Tuning an antibody Fv against an archaeal DUF4258 protein

The starting design is an antibody Fv whose heavy chain (HC) and light chain (LC) loops sit across a patch of strands and loops on the target, a DUF4258 domain-containing protein from Archaea.

Target sequence: MRNIIFEIIDKTGRKIHLSKERWGKHIRLLHPEIIKPEEVAEVLKKPEIINESDRGENVRWYYKYDKRRKEYFKVSVKYLNGTGYVITAHYTRKIE

Starting design: VH: EVKLEESGAELVRPGASVTLSCAASGYTFTDYRIHWVKQPPVGGLEWIGTLRPDTGYAAYNQNFKGRATLTADKSSSTAYMELRSLTSEDSAVYYCTRNKGPYRNILSGGFLAYWGQGTSVTVSS VL: DIQMTQSPSSLSASLGGKVTITCQSSQDGGKELGWYQHKPGKGPRLLIHYASDLQPDIPSRFSGSGSGRDYSFSISNLEPEDTATYYCLQGHFKLVTFGAGTKLELK

Co-folded model of the target and the binder:
């Protein structure tokens, strides 16, 4: 059985999912200020910037500015065979 | 006002190497990747590879790995492609081209949008 | 490796008519597909990006659609200047793949 919190179509028309494992054992553990998985989904659907990694694996970084925090909400996505899964999410002041 | 001006036609012998140039103007050269594309006389366009001018990092189509080398000279805003061990099958027009937007940001401009006029290479056999 | 299968390889059509060209990708590409026009003696010209979005100054008789793995490109009201080879393209920065091309001739 799939342990998926969400599967959505992102801004570029690609499927991206967030697993319960990545949410609970990574994002919530390391970045407890991110409370709702819907916040992650919103950045994927309505990003302001999508940067592609220059090297290594097929990774993309989605950014959306959060005015209250004065930081970017960054979502990191890895693609396999054209579909993506969320690696992590956190707030940052820097766009990479 | 973005311009990519390619070097002139080349006539070379089989087994030789050729170096083609692509002089860029109208934008900040180090902010954008340069790609090279082959147009053979028969058949379709074939991507050769890409270069980040700021770092020198290059990636290649497997068909050209080991035979093509992409470089750049930041001071002259010029990209280069060296193609080695030429055969008659390398006779083609070669284009340099630039992505629409700065490298990495796919949302605003990941597609190839600016093209040079092409350089004809003829390998006499 | 991503493979792009473009059909047909050539077309002959009448002025004022309509043609349709297709591309299939070996992987899910979402909307990330471009269509290019290439005429002899000139560099290729980007017509459509993100599968359906016309570039500035491209006539609305050019259109594109599709997502996932299957994409279509159409030209309606064919004009003599539409004689060219047309390509689909996928990829952005690290690996770019063209379809094999479709040569369009007007009668």

Every structure and outcome here is a computer prediction, with nothing measured in a lab. Residues are numbered sequentially along each chain, not by an antibody scheme.

In CDR-H3, HC R104 and I106 form backbone hydrogen bonds with target E52 and I50, respectively, while HC L107 rests against target K11, P47 and I50. HC R33 and R52 form salt bridges with target D54. CDR-L1 runs alongside target T12 to R14, where LC E32 pairs with target R14 and R60. This design is the first baseline, the running best on which each mutant is built and against which it is compared.

Q: How does HC R104V with LC G30S fare?

A: It ranks far worse. Valine only grazes the target strand, giving up the arginine's contacts with N51, E52 and D54, including the backbone bond. LC S30 gains nothing, and LC E32 loses its hydrogen bond to target T12. Either mutation could be responsible.

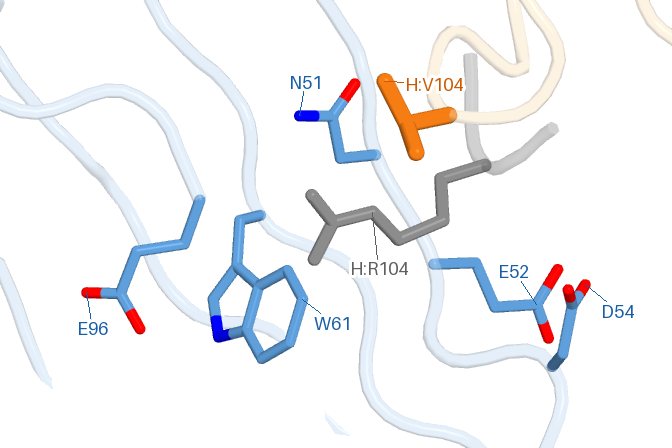
HC R104V beside target N51, E52 and D54, with the old side chain gray, the new one orange and target residues blue. The close-ups each come from a single predicted structure, whose polar contacts are dashed; a bond that most other predictions lack is treated as absent in the text.

Q: What does LC D28Y/G29Y do?

A: It comes out behind in the prediction. LC Y28 trades a backbone hydrogen bond to target R14 for a bond to the G13 backbone and packing against R14 and G82. LC Y29 hardly engages. Elsewhere, the bonds from HC R104 to target E52 and from LC E32 to target T12 disappear, perhaps outweighing the added packing.

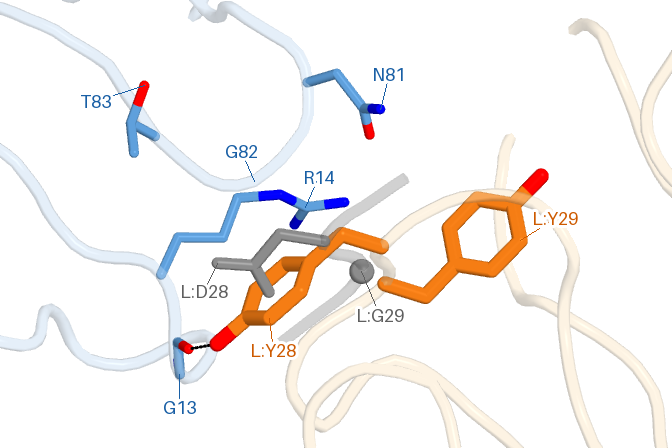
LC D28Y/G29Y near target G13, R14 and G82.

Q: What happens with HC Y103F and LC G30A?

A: The mutant ranks far worse, and it cannot be placed reliably on the target. Both original residues make only glancing contact, HC Y103 with target D54 and LC G30 with target T12 to R14, so contacts do not explain this. Glycine may permit a loop shape that alanine resists, though the lost tyrosine hydroxyl could also matter.

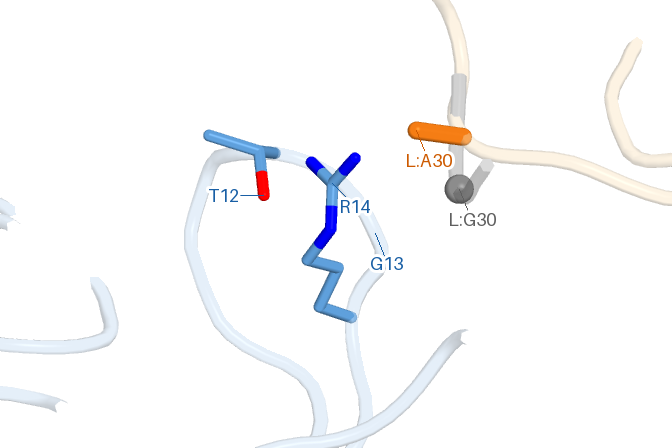
LC G30A alongside target T12, G13 and R14.

Q: How does HC R104P/I106H compare?

A: It ranks about level, and the baseline stays. Proline, which has no backbone NH, keeps contact with target N51 but loses the bond to E52. Histidine only brushes target I50, where isoleucine both bonds and packs. New contacts from HC Y57 to target D54 and LC F93 to target R60 may compensate.

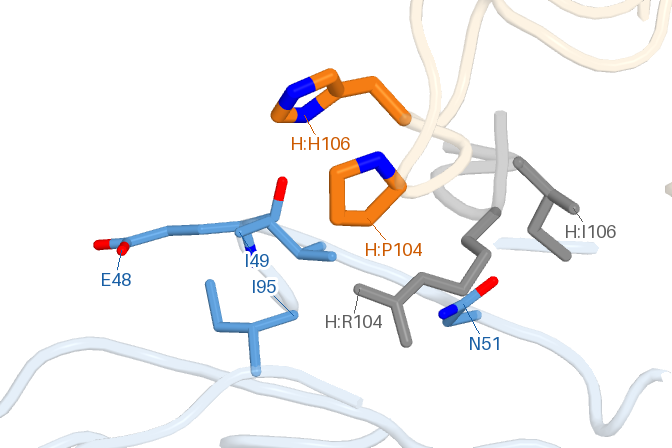
HC R104P/I106H near target E48, I49 and N51, with the old binder superimposed on the new pose.

Q: What is the effect of LC Q27Y/E32K?

A: It is predicted to destabilize the complex greatly. LC Y27 gains contacts with target R14, N81 and G82. However, reversing the charge at LC 32 removes the salt bridges to target R14 and R60. The lysine reaches target E52 but also sits near the positive R60, a likely source of repulsion.

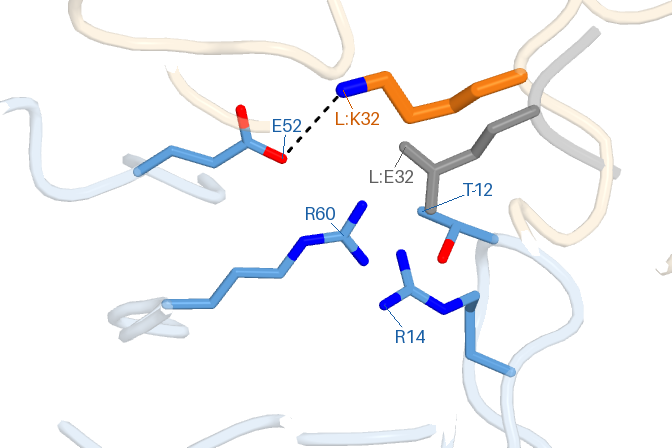
LC E32K among target T12, R14, E52 and R60.

Q: What about HC Y57L with LC E32D?

A: This pair ranks worse. HC 57 remains at the fringe of target D54. Aspartate preserves the salt bridges to target R14 and R60 but loses the glutamate's hydrogen bond and packing with target T12, which LC Y50 also leaves. Side-chain length may therefore matter at LC 32 as well as charge.

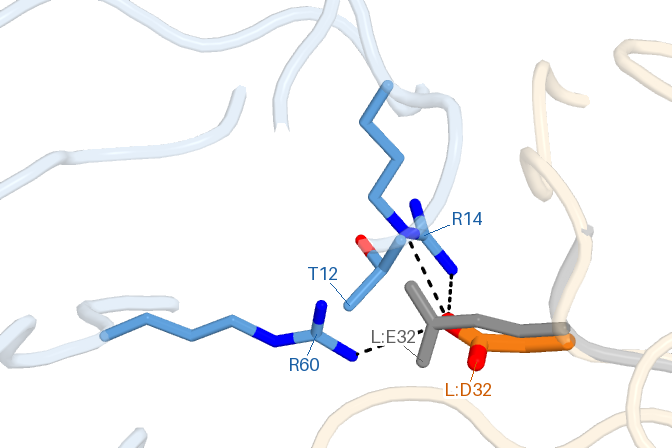
LC E32D with target T12, R14 and R60.

Q: Where does HC R104K with LC G30Y land?

A: It comes out far behind in the prediction, with no dependable bound structure. Lysine keeps the positive charge at a position facing target E52 and D54. Tyrosine puts a large ring where the light chain passes target T12 to R14, making it the likelier cause, although the effects are not separated.

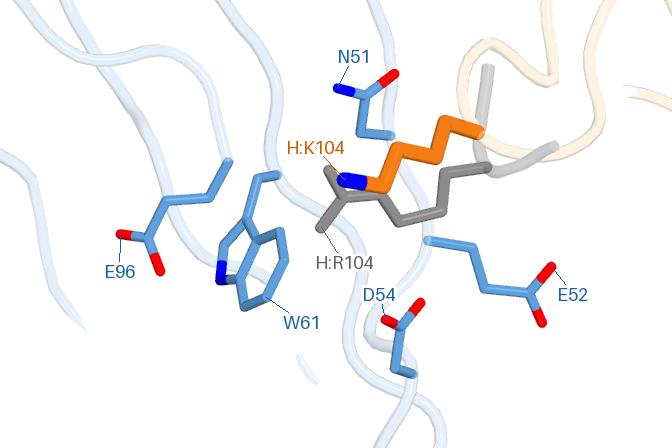
HC R104K near target N51, E52 and D54.

Q: How does LC Q27L/G29D fare?

A: The ranking is essentially unchanged, so neither mutation is kept. LC L27 settles against target N81, and LC D29 adds a salt bridge and a backbone hydrogen bond to target R14. These contacts look favorable, but an exposed charge pair may gain little over the same groups interacting with water.

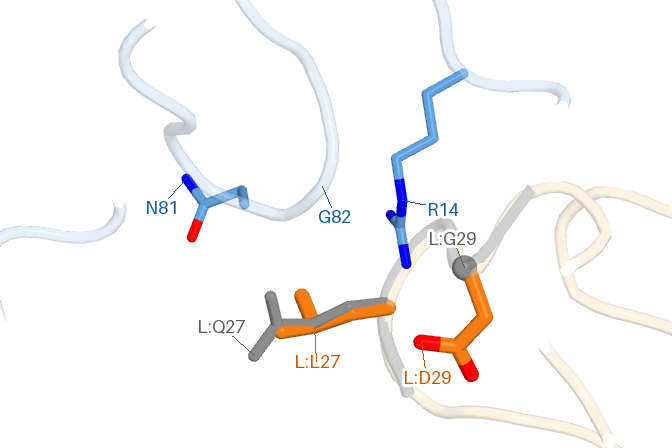
LC Q27L/G29D beside target R14, N81 and G82.

Q: What does HC Y57R/L107G do?

A: It ranks better and becomes the baseline, with both mutations carried forward. Where tyrosine only skims target D54, HC R57 packs against it and forms a salt bridge, despite the nearby positive charge of target R55. HC G107 gives up the leucine's packing with target K11, P47 and I50.

The light chain also gains contacts, LC D28 with target T83 and the LC G29 backbone with target R14. The new salt bridge plausibly outweighs the lost packing, though a more flexible CDR-H3 could contribute.

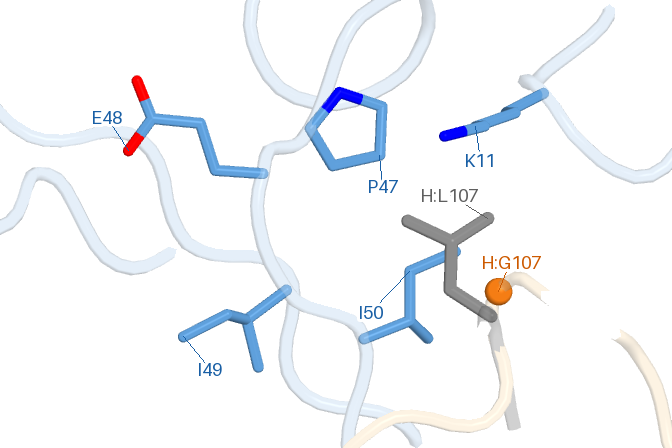
HC L107G facing target K11, P47 and I50.

Q: What happens with HC I106L and LC F93S?

A: The mutant falls far behind in the prediction. HC L106 retains the backbone bond to target I50 and the packing with I50 and E52. In this baseline, LC F93 nestles among target E52, N58, V59, R60 and Y79, and serine replaces all of that with a hydrogen bond to E52. Losing the ring is the likelier cost.

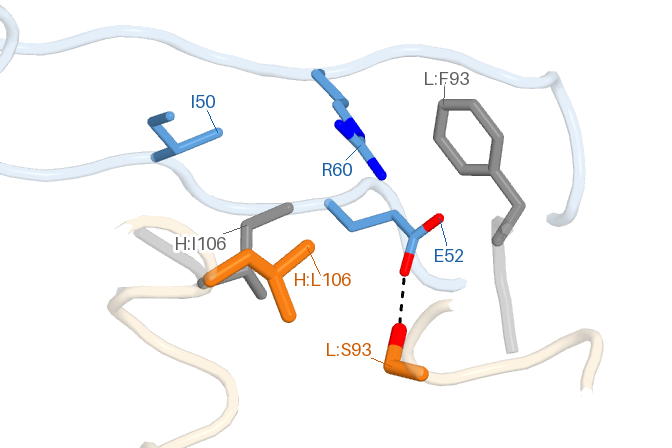
HC I106L and LC F93S near target I50, E52 and R60, with the old binder superimposed on the new pose.

Q: How does HC R52H with LC H92N compare?

A: It is predicted to destabilize the complex. HC H52 touches target D54, but histidine is shorter than arginine and usually neutral, and the salt bridge is gone. LC N92 hydrogen-bonds to target R14 in place of ring packing against R14 and Y79. Either exchange could account for the drop.

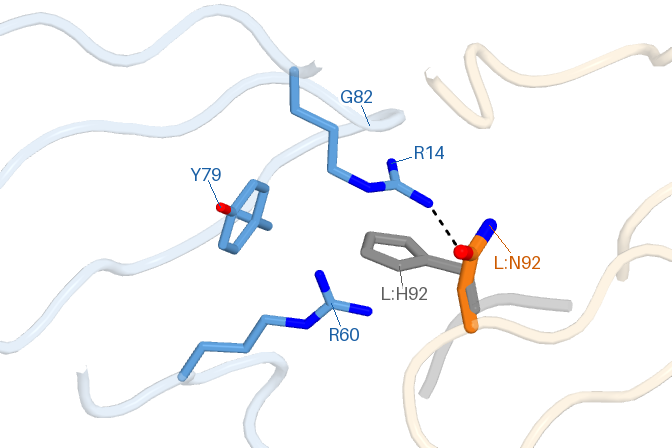
LC H92N among target R14, R60, Y79 and G82.

Q: What about HC Y103P with LC D28S?

A: It ranks worse. LC S28 keeps the backbone bond to target R14 but leaves T83, and HC 103 loses its faint contact with target N51. The salt bridge from HC R57 to target D54 and the bond from HC N105 to target N51 also vanish, possibly because proline reshapes CDR-H3.

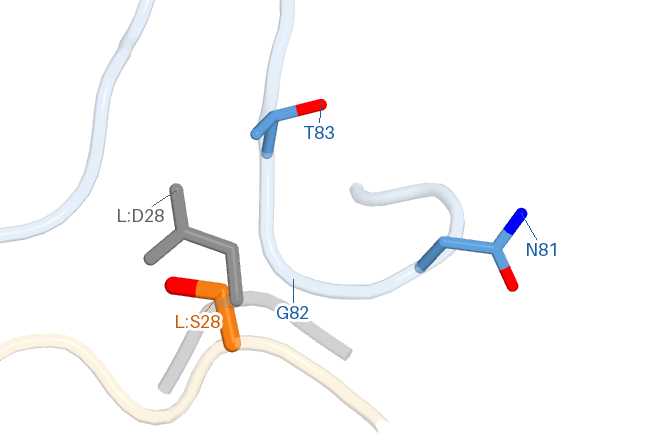
LC D28S near target N81, G82 and T83.

Q: What is the effect of LC D28S/G30Y?

A: It ranks far worse and yields no trustworthy placement on the target. LC D28S also appears in the previous mutant, which suffers less, so suspicion falls on the tyrosine. That fits the idea that the loop passing target T12 to R14 depends on glycine's small size or backbone freedom.

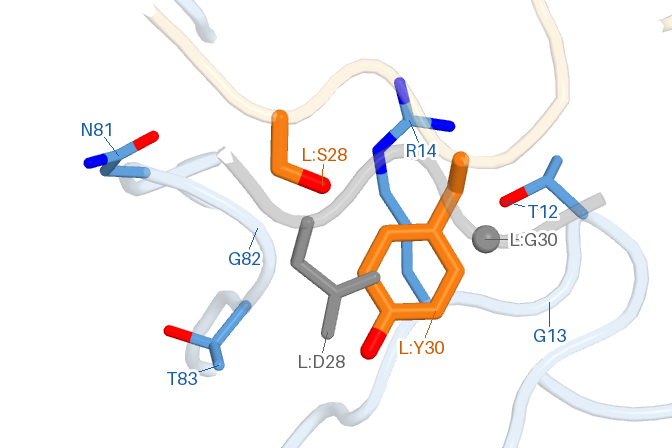
LC D28S/G30Y beside target T12 to R14 and N81 to T83.

Q: Where does LC E32Y/K94Y land?

A: It comes out far behind, and the predicted arrangement is too uncertain to read. In the baseline, LC E32 pairs with target R14 and R60, and LC K94 with target D54. Neutral, bulky tyrosines cannot supply those salt bridges, which probably explains the result.

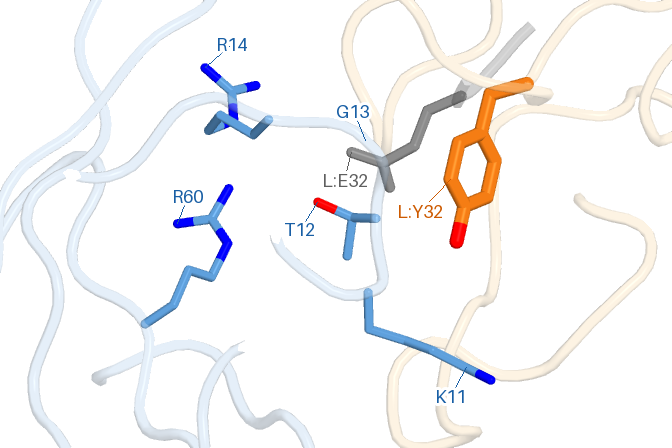
LC E32Y near target T12, R14 and R60.

Q: How does LC Y50F/F93Y fare?

A: It ranks worse. LC F50 still leans on target T12 without its hydroxyl. Given a hydroxyl, the ring at LC 93 leaves target N58, V59, R60 and Y79 and bonds to the backbone of S53 and D54. Neighboring LC H92 loses target R14 and Y79. This suggests that the original site suits a nonpolar ring.

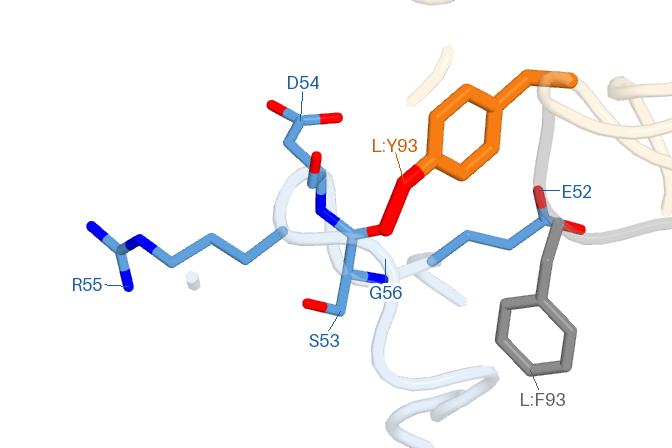
LC F93Y beside target E52, S53 and D54, with the old binder superimposed on the new pose.

Q: What happens with HC G107I and LC H92F?

A: The mutant comes out ahead in the prediction, and both mutations enter the baseline. HC I107 covers the surface that glycine leaves open, contacting target K11, P47, E48 and I50. LC F92 keeps the histidine's contacts with target R14 and Y79 and extends to R60 and G82.

Isoleucine suits the nonpolar parts of its neighbors, and a phenyl ring can lie against both arginine and tyrosine. Either or both may drive the gain, which comes despite lost backbone bonds from HC R104 and N105 to target N51.

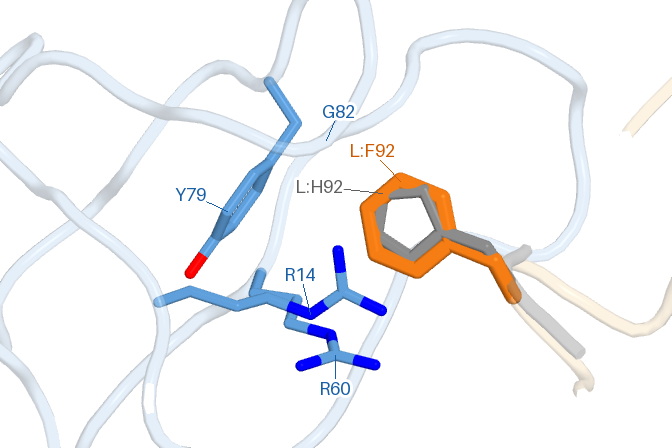
LC H92F among target R14, R60, Y79 and G82.

Q: What does HC Y103R with LC K94R do?

A: It is predicted to destabilize the complex sharply. HC R103 finds no lasting target partner. LC R94 keeps the bond to the backbone of target D54 and lies against D54 and G56, but loses the salt bridge despite its unchanged charge. HC R104 gains contacts, while HC N105 releases target I49 and I50, and LC G29 loses its bond to target R14. A wider shift of the interface may be responsible.

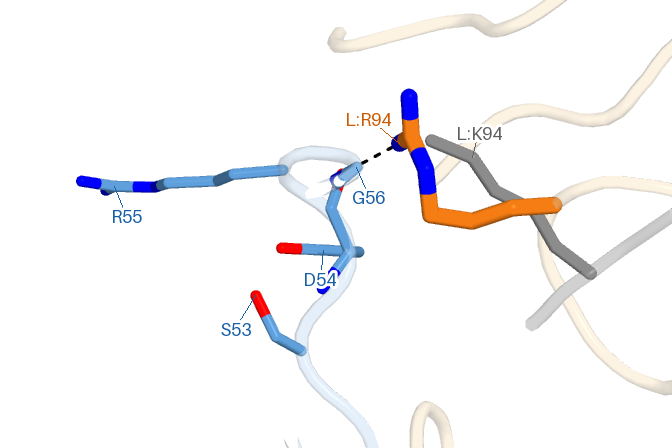
LC K94R next to target S53, D54, R55 and G56.

The best design overall carries HC Y57R/L107I and LC H92F relative to the start. It ranks far better than the starting design, and its interface is predicted with confidence.

Final design: VH: EVKLEESGAELVRPGASVTLSCAASGYTFTDYRIHWVKQPPVGGLEWIGTLRPDTGRAAYNQNFKGRATLTADKSSSTAYMELRSLTSEDSAVYYCTRNKGPYRNIISGGFLAYWGQGTSVTVSS VL: DIQMTQSPSSLSASLGGKVTITCQSSQDGGKELGWYQHKPGKGPRLLIHYASDLQPDIPSRFSGSGSGRDYSFSISNLEPEDTATYYCLQGFFKLVTFGAGTKLELK

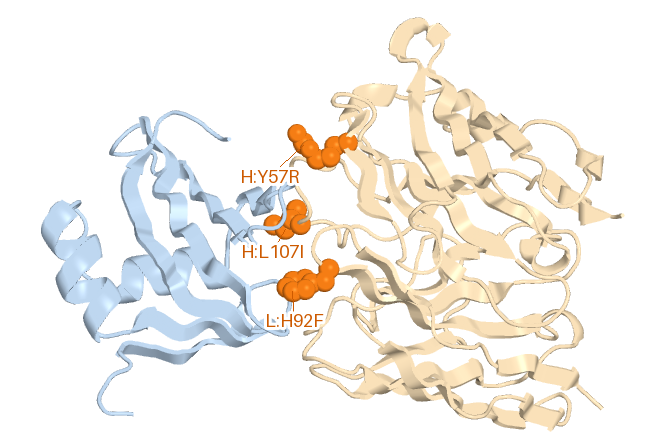
The whole final complex, with the target pale blue, the binder pale orange and side chains that differ from the start as orange spheres.

What does this target want from a binder? Because the mutations come in pairs, preferences at single positions are inferences. The predictions favor matched charges at two sites. Target D54 is surrounded by positive side chains from HC R33, R52 and R57 and LC K94. Target R14 and R60 call for an acid at LC 32, preferably glutamate, which also reaches target T12.

Around those charges, the predictions favor nonpolar packing. HC I106 and I107 cover target I50 and its neighbors, with HC N105 and I106 bonding to that strand's backbone. Phenylalanines at LC 92 and 93 lie against target R60 and Y79. CDR-L1 holds target T12 and R14 largely through its backbone, and glycine is favored at LC 30: every mutant replacing it ranks far worse, although it scarcely meets the target.

The predictions argue against a positive or aromatic residue at LC 32, a small or hydroxyl-bearing one at LC 93, and replacements that give up salt bridges to target D54. HC Y103 also deserves caution, since every mutant altering it falls behind. Extra contacts from side chains at LC 27 to 29 bring no predicted gain in the combinations tried.